Mutating a minibinder against ribosomal protein L7

The target is 50S ribosomal protein L7 from the Terrabacteria group, possibly a single domain of it: MSKHVPERMCVACRRRRPKGELLRLLLTTAGVEIDPTGKKPGRGAYVCKDSPECWEEKKLRRFAKGQAKALSEALRAFFA

Starting binder: QEAEEEYRRFRELVRELERREPNNHEAIIARIMAGYLEEEVRRSRRDPEVRRRILRKLRSLIAVLERELSQ

Here is the predicted structure of the unmutated complex.
Amino acid sequence: MSKHVPERMCVACRRRRPKGELLRLLLTTAGVEIDPTGKKPGRGAYVCKDSPECWEEKKLRRFAKGQAKALSEALRAFFA
Amino acid sequence: QEAEEEYRRFRELVRELERREPNNHEAIIARIMAGYLEEEVRRSRRDPEVRRRILRKLRSLIAVLERELSQ
Repeated sequence: MSKHVPERMCVACRRRRPKGELLRLLLTTAGVEIDPTGKKPGRGAYVCKDSPECWEEKKLRRFAKGQAKALSEALRAFFA
Repeated sequence: QEAEEEYRRFRELVRELERREPNNHEAIIARIMAGYLEEEVRRSRRDPEVRRRILRKLRSLIAVLERELSQ
């Protein structure tokens, strides 16, 4: 066993998960952008790919504040 | 390419609407989706079905954004 799989924390449920189980959200001055390949330069945040409850506005409010409703709608559309 | 042209138009409209109305709901959703749409445009170079779908989606989003800007 040489090294473990990178883990990140989901901004909605706050659990640490292998990075491949999470969708990267690129952080910009205007807010977030979905980064489906995870390759865009810059700081990222992460949200569960397989947990619809993590795409709920309430769960996203601490992270996204006033953009939580828009993020919820975008994530639900993205995963649909 | 037509999909790339529509994507550039889409990004221009998002930037302008967010500049005018930083809290505009439609602009925020569109910005959040932009990275996904960009990847689909890239895939459309090799796949006509993806191309048809992304063009339809981009044109729908452009129409929404243009209505928001016309207020």

All structures and effects on binding are computed, not measured, and reflect how a structure prediction model rates the interface.

Trial 1. What happens with asparagine in place of the binder's Arg11 and methionine in place of Arg31? Arg11 forms a salt bridge with target Glu33, while Arg31 hydrogen-bonds to the target's Gln67 and its Ala30 and Val32 backbone.

Prediction: Affinity falls, so the starting design remains the template, the best so far. Asn11 makes no steady contact and Met31 only grazes target Glu33. The lost polar bonds probably explain the drop.

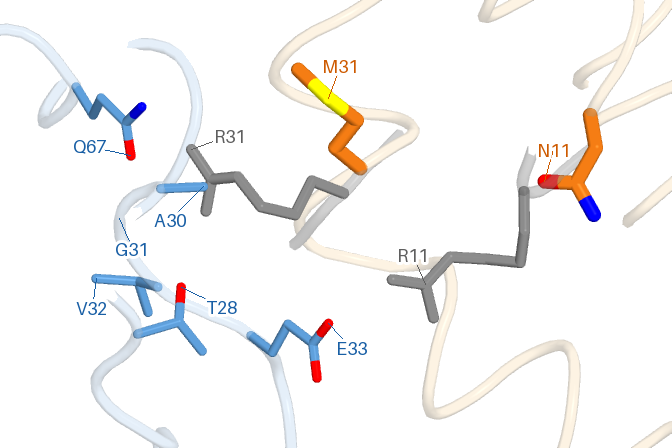
Asn11 and Met31 near target Glu33 and Gln67, with old side chains gray, new ones orange and target residues blue. These views use one predicted model apiece and draw its polar contacts as dashes; only those that persist from model to model count as bonds in the text.

Trial 2. What about leucine in place of Ile28, which rests on target Gln67 and Ala70, and serine in place of Arg31?

Prediction: The pair is expected to destabilize the complex. Leu28 keeps the same partners, but Ser31 seems too short to replace arginine's hydrogen bonds. Arg11 also loses its salt bridge.

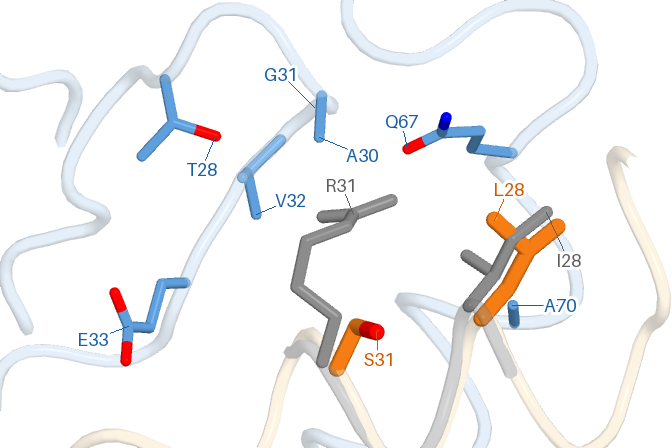
Leu28 and Ser31 near target Val32, Glu33, Gln67 and Ala70.

Trial 3. How does serine in place of Arg31 fare alongside valine for Ile29, phenylalanine for Tyr36 and lysine for Glu38? On the target, Ile29 touches Ala70 and Glu73, Tyr36 touches Phe78, and Glu38 pairs with Lys40.

Prediction: Affinity falls sharply. Val29 and Phe36 add packing, but Ser31 and Lys38 hold nothing steadily. Reversing the charge beside target Lys40 may compound the loss of Arg31.

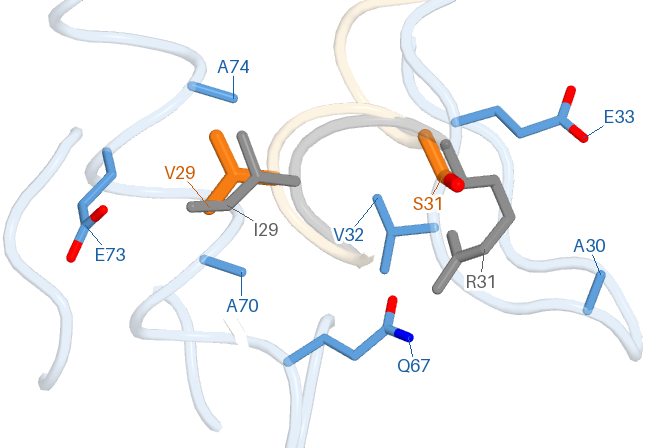
Val29 and Ser31 near target Glu33, Gln67, Ala70 and Ala74.

Trial 4. What follows from methionine in place of Ile29 and threonine in place of Ile32? Ile32 nestles among target Val32, Ile34, Ala70, Leu71 and Ala74.

Prediction: Affinity falls. Met29 packs as before. Thr32 retains a backbone hydrogen bond to target Ile34 but loses target Val32, Ala70 and Leu71, suggesting that a small polar group fills this hydrophobic patch poorly.

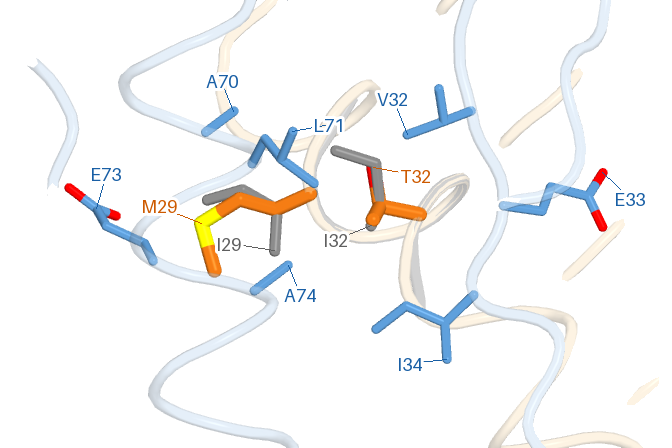
Met29 and Thr32 near target Ile34, Ala70, Leu71 and Ala74.

Trial 5. What about lysine in place of both Arg11 and Ile32, arginine for Glu18 and tryptophan for His25? Glu18 grazes target Ala30, while His25 touches target Lys69 and Ala70 and hydrogen-bonds to Glu73.

Prediction: Affinity falls steeply, and the binder cannot be placed reliably. Burying a charge at position 32 is a plausible cause, though it is not tested alone.

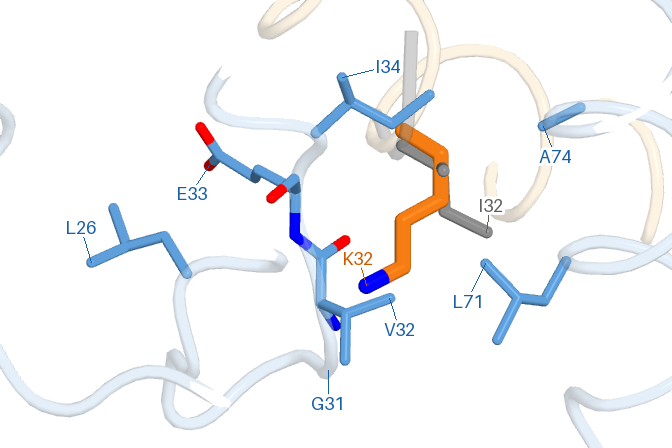
Lys32 overlaid on the template's pose, near target Val32, Ile34 and Leu71.

Trial 6. What happens with leucine in place of Met33, which touches target Ala74, and glycine in place of Tyr36, which touches target Phe78?

Prediction: Affinity rises, and both mutations enter the template. Leu33 spans target Ala74, Ala77 and Phe78, and binder Lys57 gains a hydrogen bond to the Phe78 backbone, although the Arg11 and Glu38 salt bridges disappear. Removing the tyrosine ring may let leucine settle against the target helix.

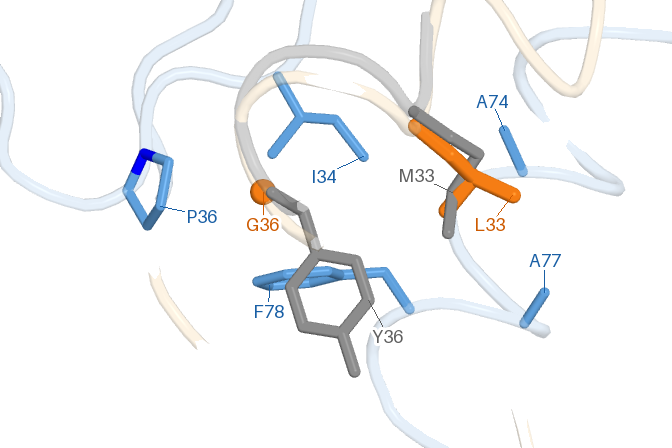
Leu33 and Gly36 near target Ile34, Ala74, Ala77 and Phe78.

Trial 7. What about leucine in place of Ile29, tyrosine for Leu33, valine for Gly35 and methionine for Lys57? Ile29 and Leu33 share target Ala74, Gly35 skims target Ile34, Pro36 and Lys40, and Lys57 bonds to target Phe78.

Prediction: The set should strongly destabilize the complex. No dependable arrangement emerges, so crowding by the larger residues at 33 and 35 is only a guess.

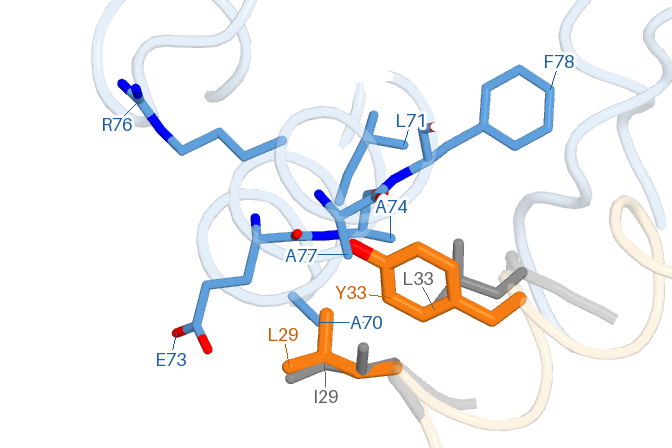
Leu29 and Tyr33 overlaid on the template's pose, near target Ala70, Ala74 and Phe78.

Trial 8. How does valine in place of Ile29 fare with phenylalanine for Leu37, leucine for Glu40 and alanine for Ser70? Ile29 touches target Ala70, Glu73 and Ala74, Glu40 touches target Phe78, and the others lack steady contacts.

Prediction: Affinity rises, and this variant becomes the template. Val29 keeps both target alanines, Leu40 leans on target Phe78, Phe37 brushes it, and binder Ala70 stays clear. Glu38 regains its salt bridge. Leucine plausibly suits the aromatic ring better than glutamate, but its share is not isolated.

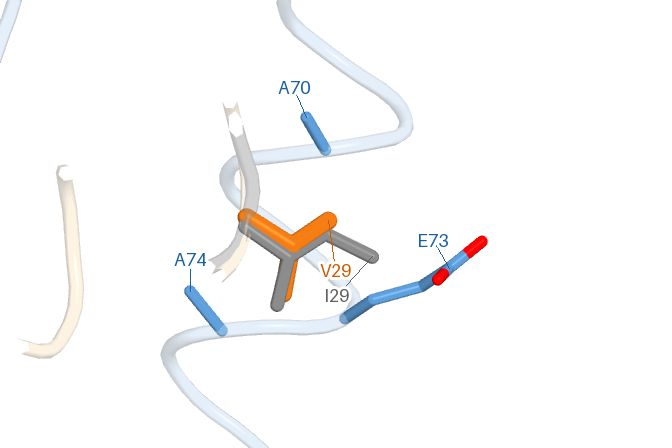
Val29 near target Ala70, Glu73 and Ala74.

Trial 9. What follows from glycine in place of Ile28, leucine for Ile32, aspartate for Glu38 and glutamate for Lys57? Both isoleucines touch target Ala70, Glu38 pairs with target Lys40, and Lys57 now bonds to the target backbone at Ala77 and Ala80.

Prediction: Affinity falls heavily, leaving the binder's position uncertain. Glycine offers no side chain for packing and glutamate cannot donate lysine's hydrogen bonds, so both may contribute.

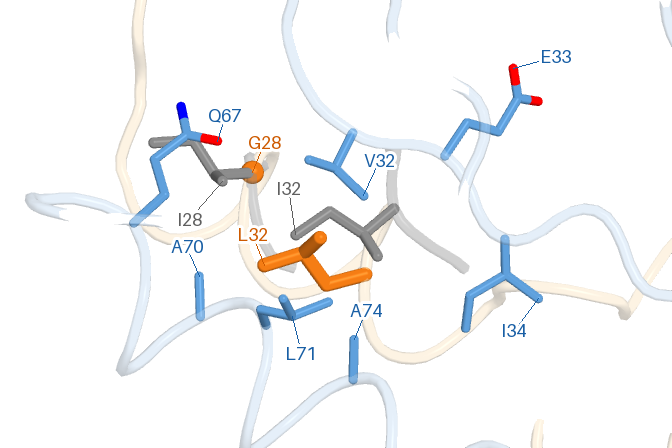
Gly28 and Leu32 overlaid on the template's pose, near target Ile34, Gln67 and Ala70.

Trial 10. What about glutamate in place of Leu33, proline for Gly35 and phenylalanine for both Leu40 and Arg53? The leucines touch target Phe78, Gly35 skims target Ile34, and Arg53 hydrogen-bonds to the target's Ala80 backbone.

Prediction: Affinity falls sharply. Pro35 meets target Glu33 and Phe40 keeps Phe78, but Phe53 loses contact. The new glutamate bonds to the Phe78 backbone yet packs only against target Ala74, probably a poor trade on a nonpolar surface.

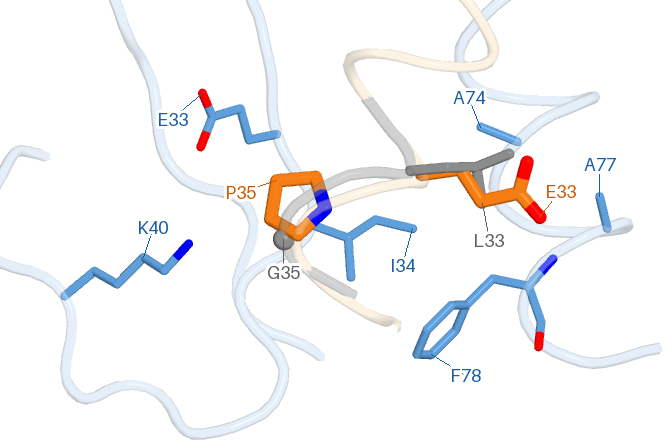
Binder Glu33 and Pro35 near target Glu33, Ala74 and Phe78.

Trial 11. What happens with isoleucine in place of His25, Gly35 and Lys57, plus valine for Glu39? On the target, His25 bonds to Glu73 and Lys57 to the backbone, while Gly35 skims Pro36 and Glu39 touches Pro36 and Thr37.

Prediction: A large fall in affinity follows, with no trustworthy binding geometry. Lost side-chain hydrogen bonds could be partly responsible.

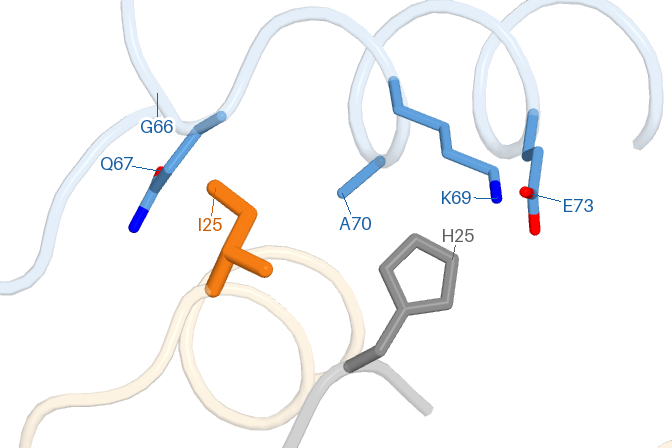
Ile25 overlaid on the template's pose, near target Lys69, Ala70 and Glu73.

Trial 12. What about leucine in place of Ile28, tyrosine for Arg31, phenylalanine for Leu33 and threonine for Phe37? Ile28 and Arg31 contact target Gln67, while Leu33 and, faintly, Phe37 contact target Phe78.

Prediction: These mutations are expected to destabilize the complex greatly. The rings at 31 and 33 may fit badly, but the modelled placement is too uncertain to tell.

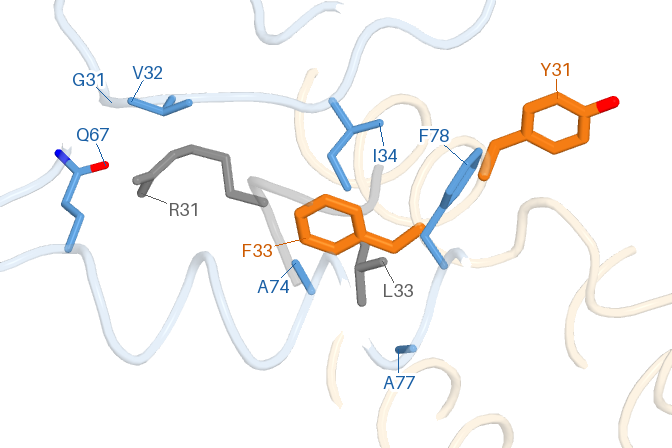
Tyr31 and Phe33 with target Gln67, Ala74 and Phe78.

Trial 13. How do histidine in place of Ile28 and tyrosine in place of Arg53 fare? Ile28 rests on target Gln67 and Ala70, and Arg53 bonds to target Ala80.

Prediction: Affinity falls steeply. His28 keeps only Gln67, and Tyr53 bonds to the target's Phe78 backbone instead. Binder Glu39 and Leu40 also lose packing, suggesting a looser fit along the helix.

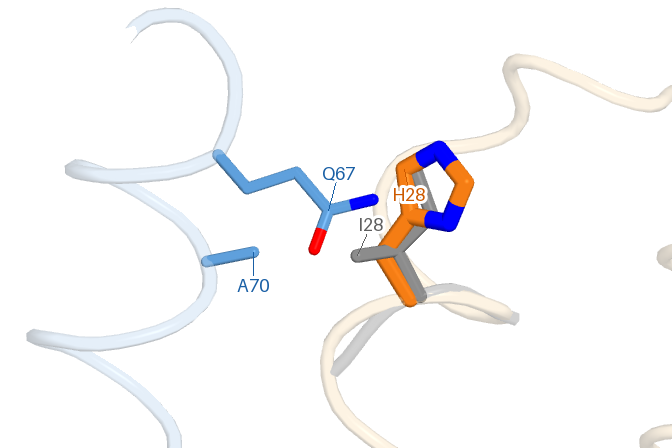
His28 near target Gln67 and Ala70.

Trial 14. What about tryptophan in place of Phe37, which brushes target Phe78, and glutamate in place of Arg53, the partner of target Ala80?

Prediction: Affinity falls far below the template's. Neither new residue holds the target, and Leu40 loses Phe78. Glutamate's inability to donate a hydrogen bond to backbone oxygen may matter, as may tryptophan's bulk.

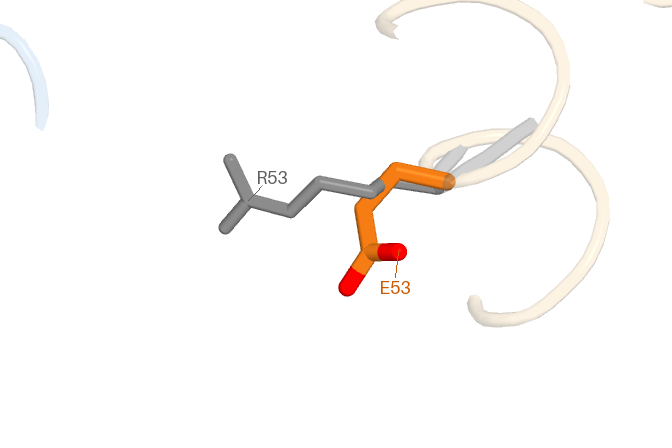
Glu53, with the old binder overlaid on the new pose and no target residue close enough to draw.

Trial 15. What follows from valine in place of both Ile32 and Phe37, serine for Glu38 and arginine for Leu40? Ile32 fills the hydrophobic patch, Glu38 pairs with target Lys40, and the others adjoin target Phe78.

Prediction: The combination should destabilize the complex. Binder Val32 keeps most of the patch, but the other new residues make no steady contact, so the lost salt bridge and Phe78 packing are likely costs.

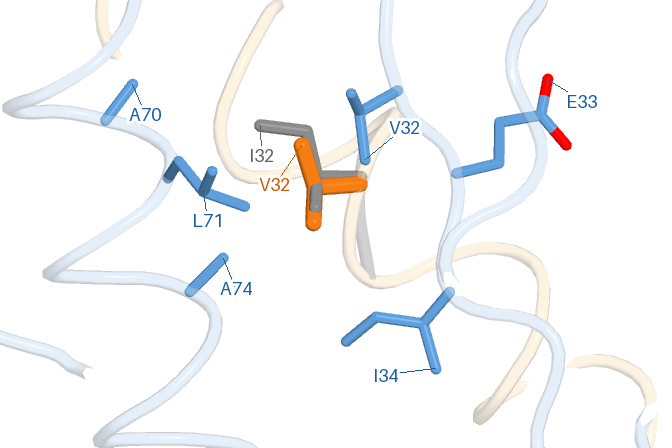
Binder Val32 near target Ile34, Leu71 and Ala74.

Trial 16. What about methionine in place of Arg11, now without a steady partner, and proline in place of Gly35, which skims target Ile34?

Prediction: Affinity is essentially unchanged, and the template stays. Pro35 rests on target Glu33, perhaps offsetting the hydrogen bonds that Arg31 and Gly36 lose to the target backbone. Proline alone therefore seems unlikely to explain trial 10.

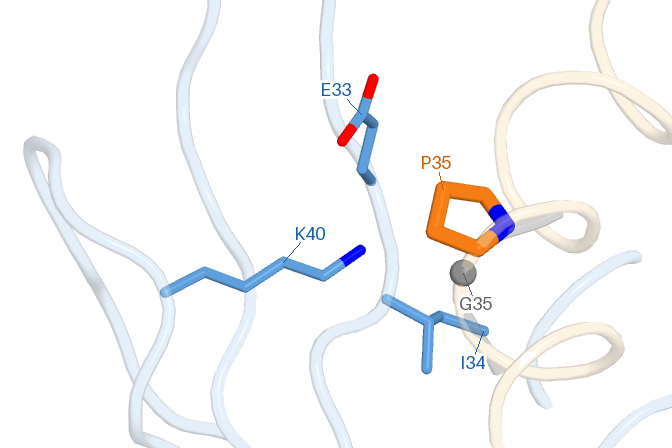
Pro35 near target Glu33, Ile34 and Lys40.

Trial 17. What happens with phenylalanine in place of Ile28, beside target Gln67 and Ala70, and lysine in place of Leu33, against target Ala74, Ala77 and Phe78?

Prediction: Affinity falls sharply, and no reliable pose emerges. Bulk at 28 or charge at 33 could be responsible.

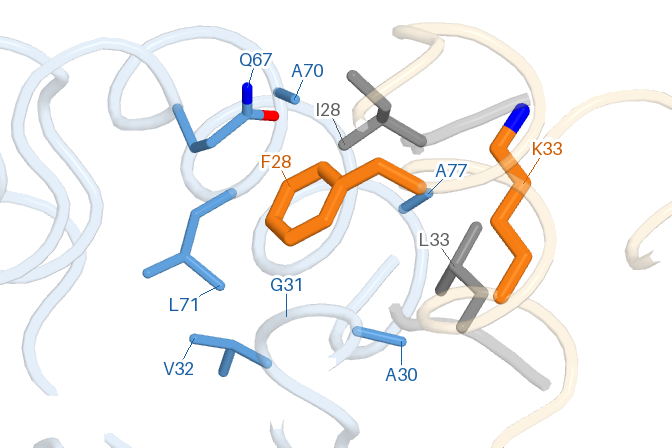
Phe28 and Lys33 with target Gln67, Ala70 and Ala77.

Trial 18. What about arginine in place of Glu12, glutamate for Arg15, glutamine for Arg43 and alanine for Ser44, none of which steadily touches the target?

Prediction: Affinity holds about level, and the template is kept. The replacements also stay off the interface, which probably explains why.

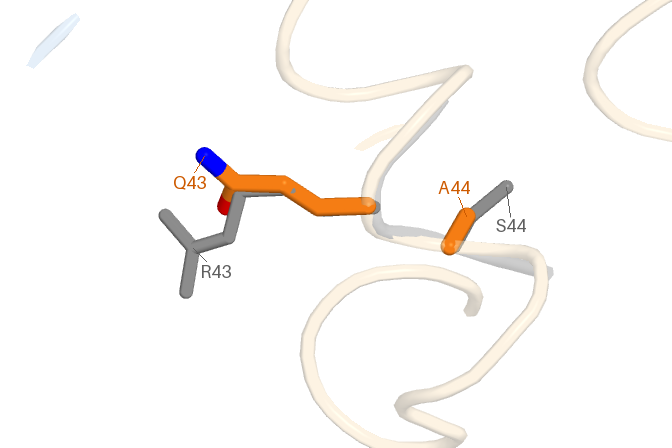
Gln43 and Ala44, with no target residue close enough to draw.

The best design comes from trial 8, with predicted affinity far above the start. It carries Val29, Leu33, Gly36, Phe37, Leu40 and Ala70: QEAEEEYRRFRELVRELERREPNNHEAIVARILAGGFEELVRRSRRDPEVRRRILRKLRSLIAVLERELAQ

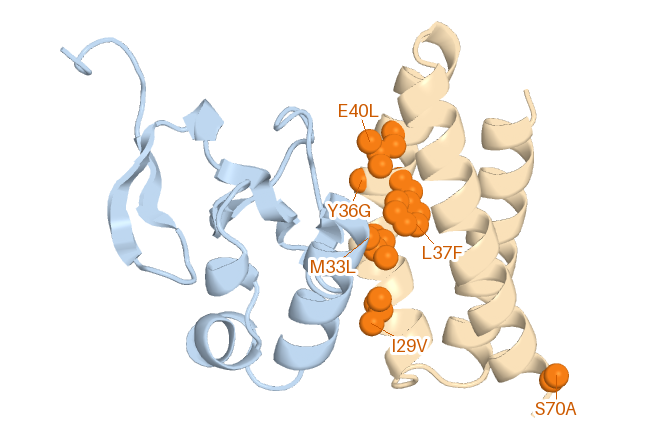
The final complex, with the target pale blue, the binder pale orange and mutated side chains as orange spheres.

What does this target want from a binder? The predictions favor a helix with an aliphatic face: Ile28 and Val29 against target Ala70, Ile32 among target Ile34, Leu71 and Ala74, and Leu33 and Leu40 against target Phe78. Tiny Gly36 joins Ile32 in backbone hydrogen bonding to target Ile34.

Around that core, they favor polar partners: His25 for target Glu73, Arg31 for target Ala30 and Gln67, acidic Glu38 for target Lys40, and basic Arg53 and Lys57 for the backbone at the target's end. They disfavor polar or charged residues at 32 and 33, rings at 28 and 33, and removal of those polar partners, although each warning rests on mutations made in combination.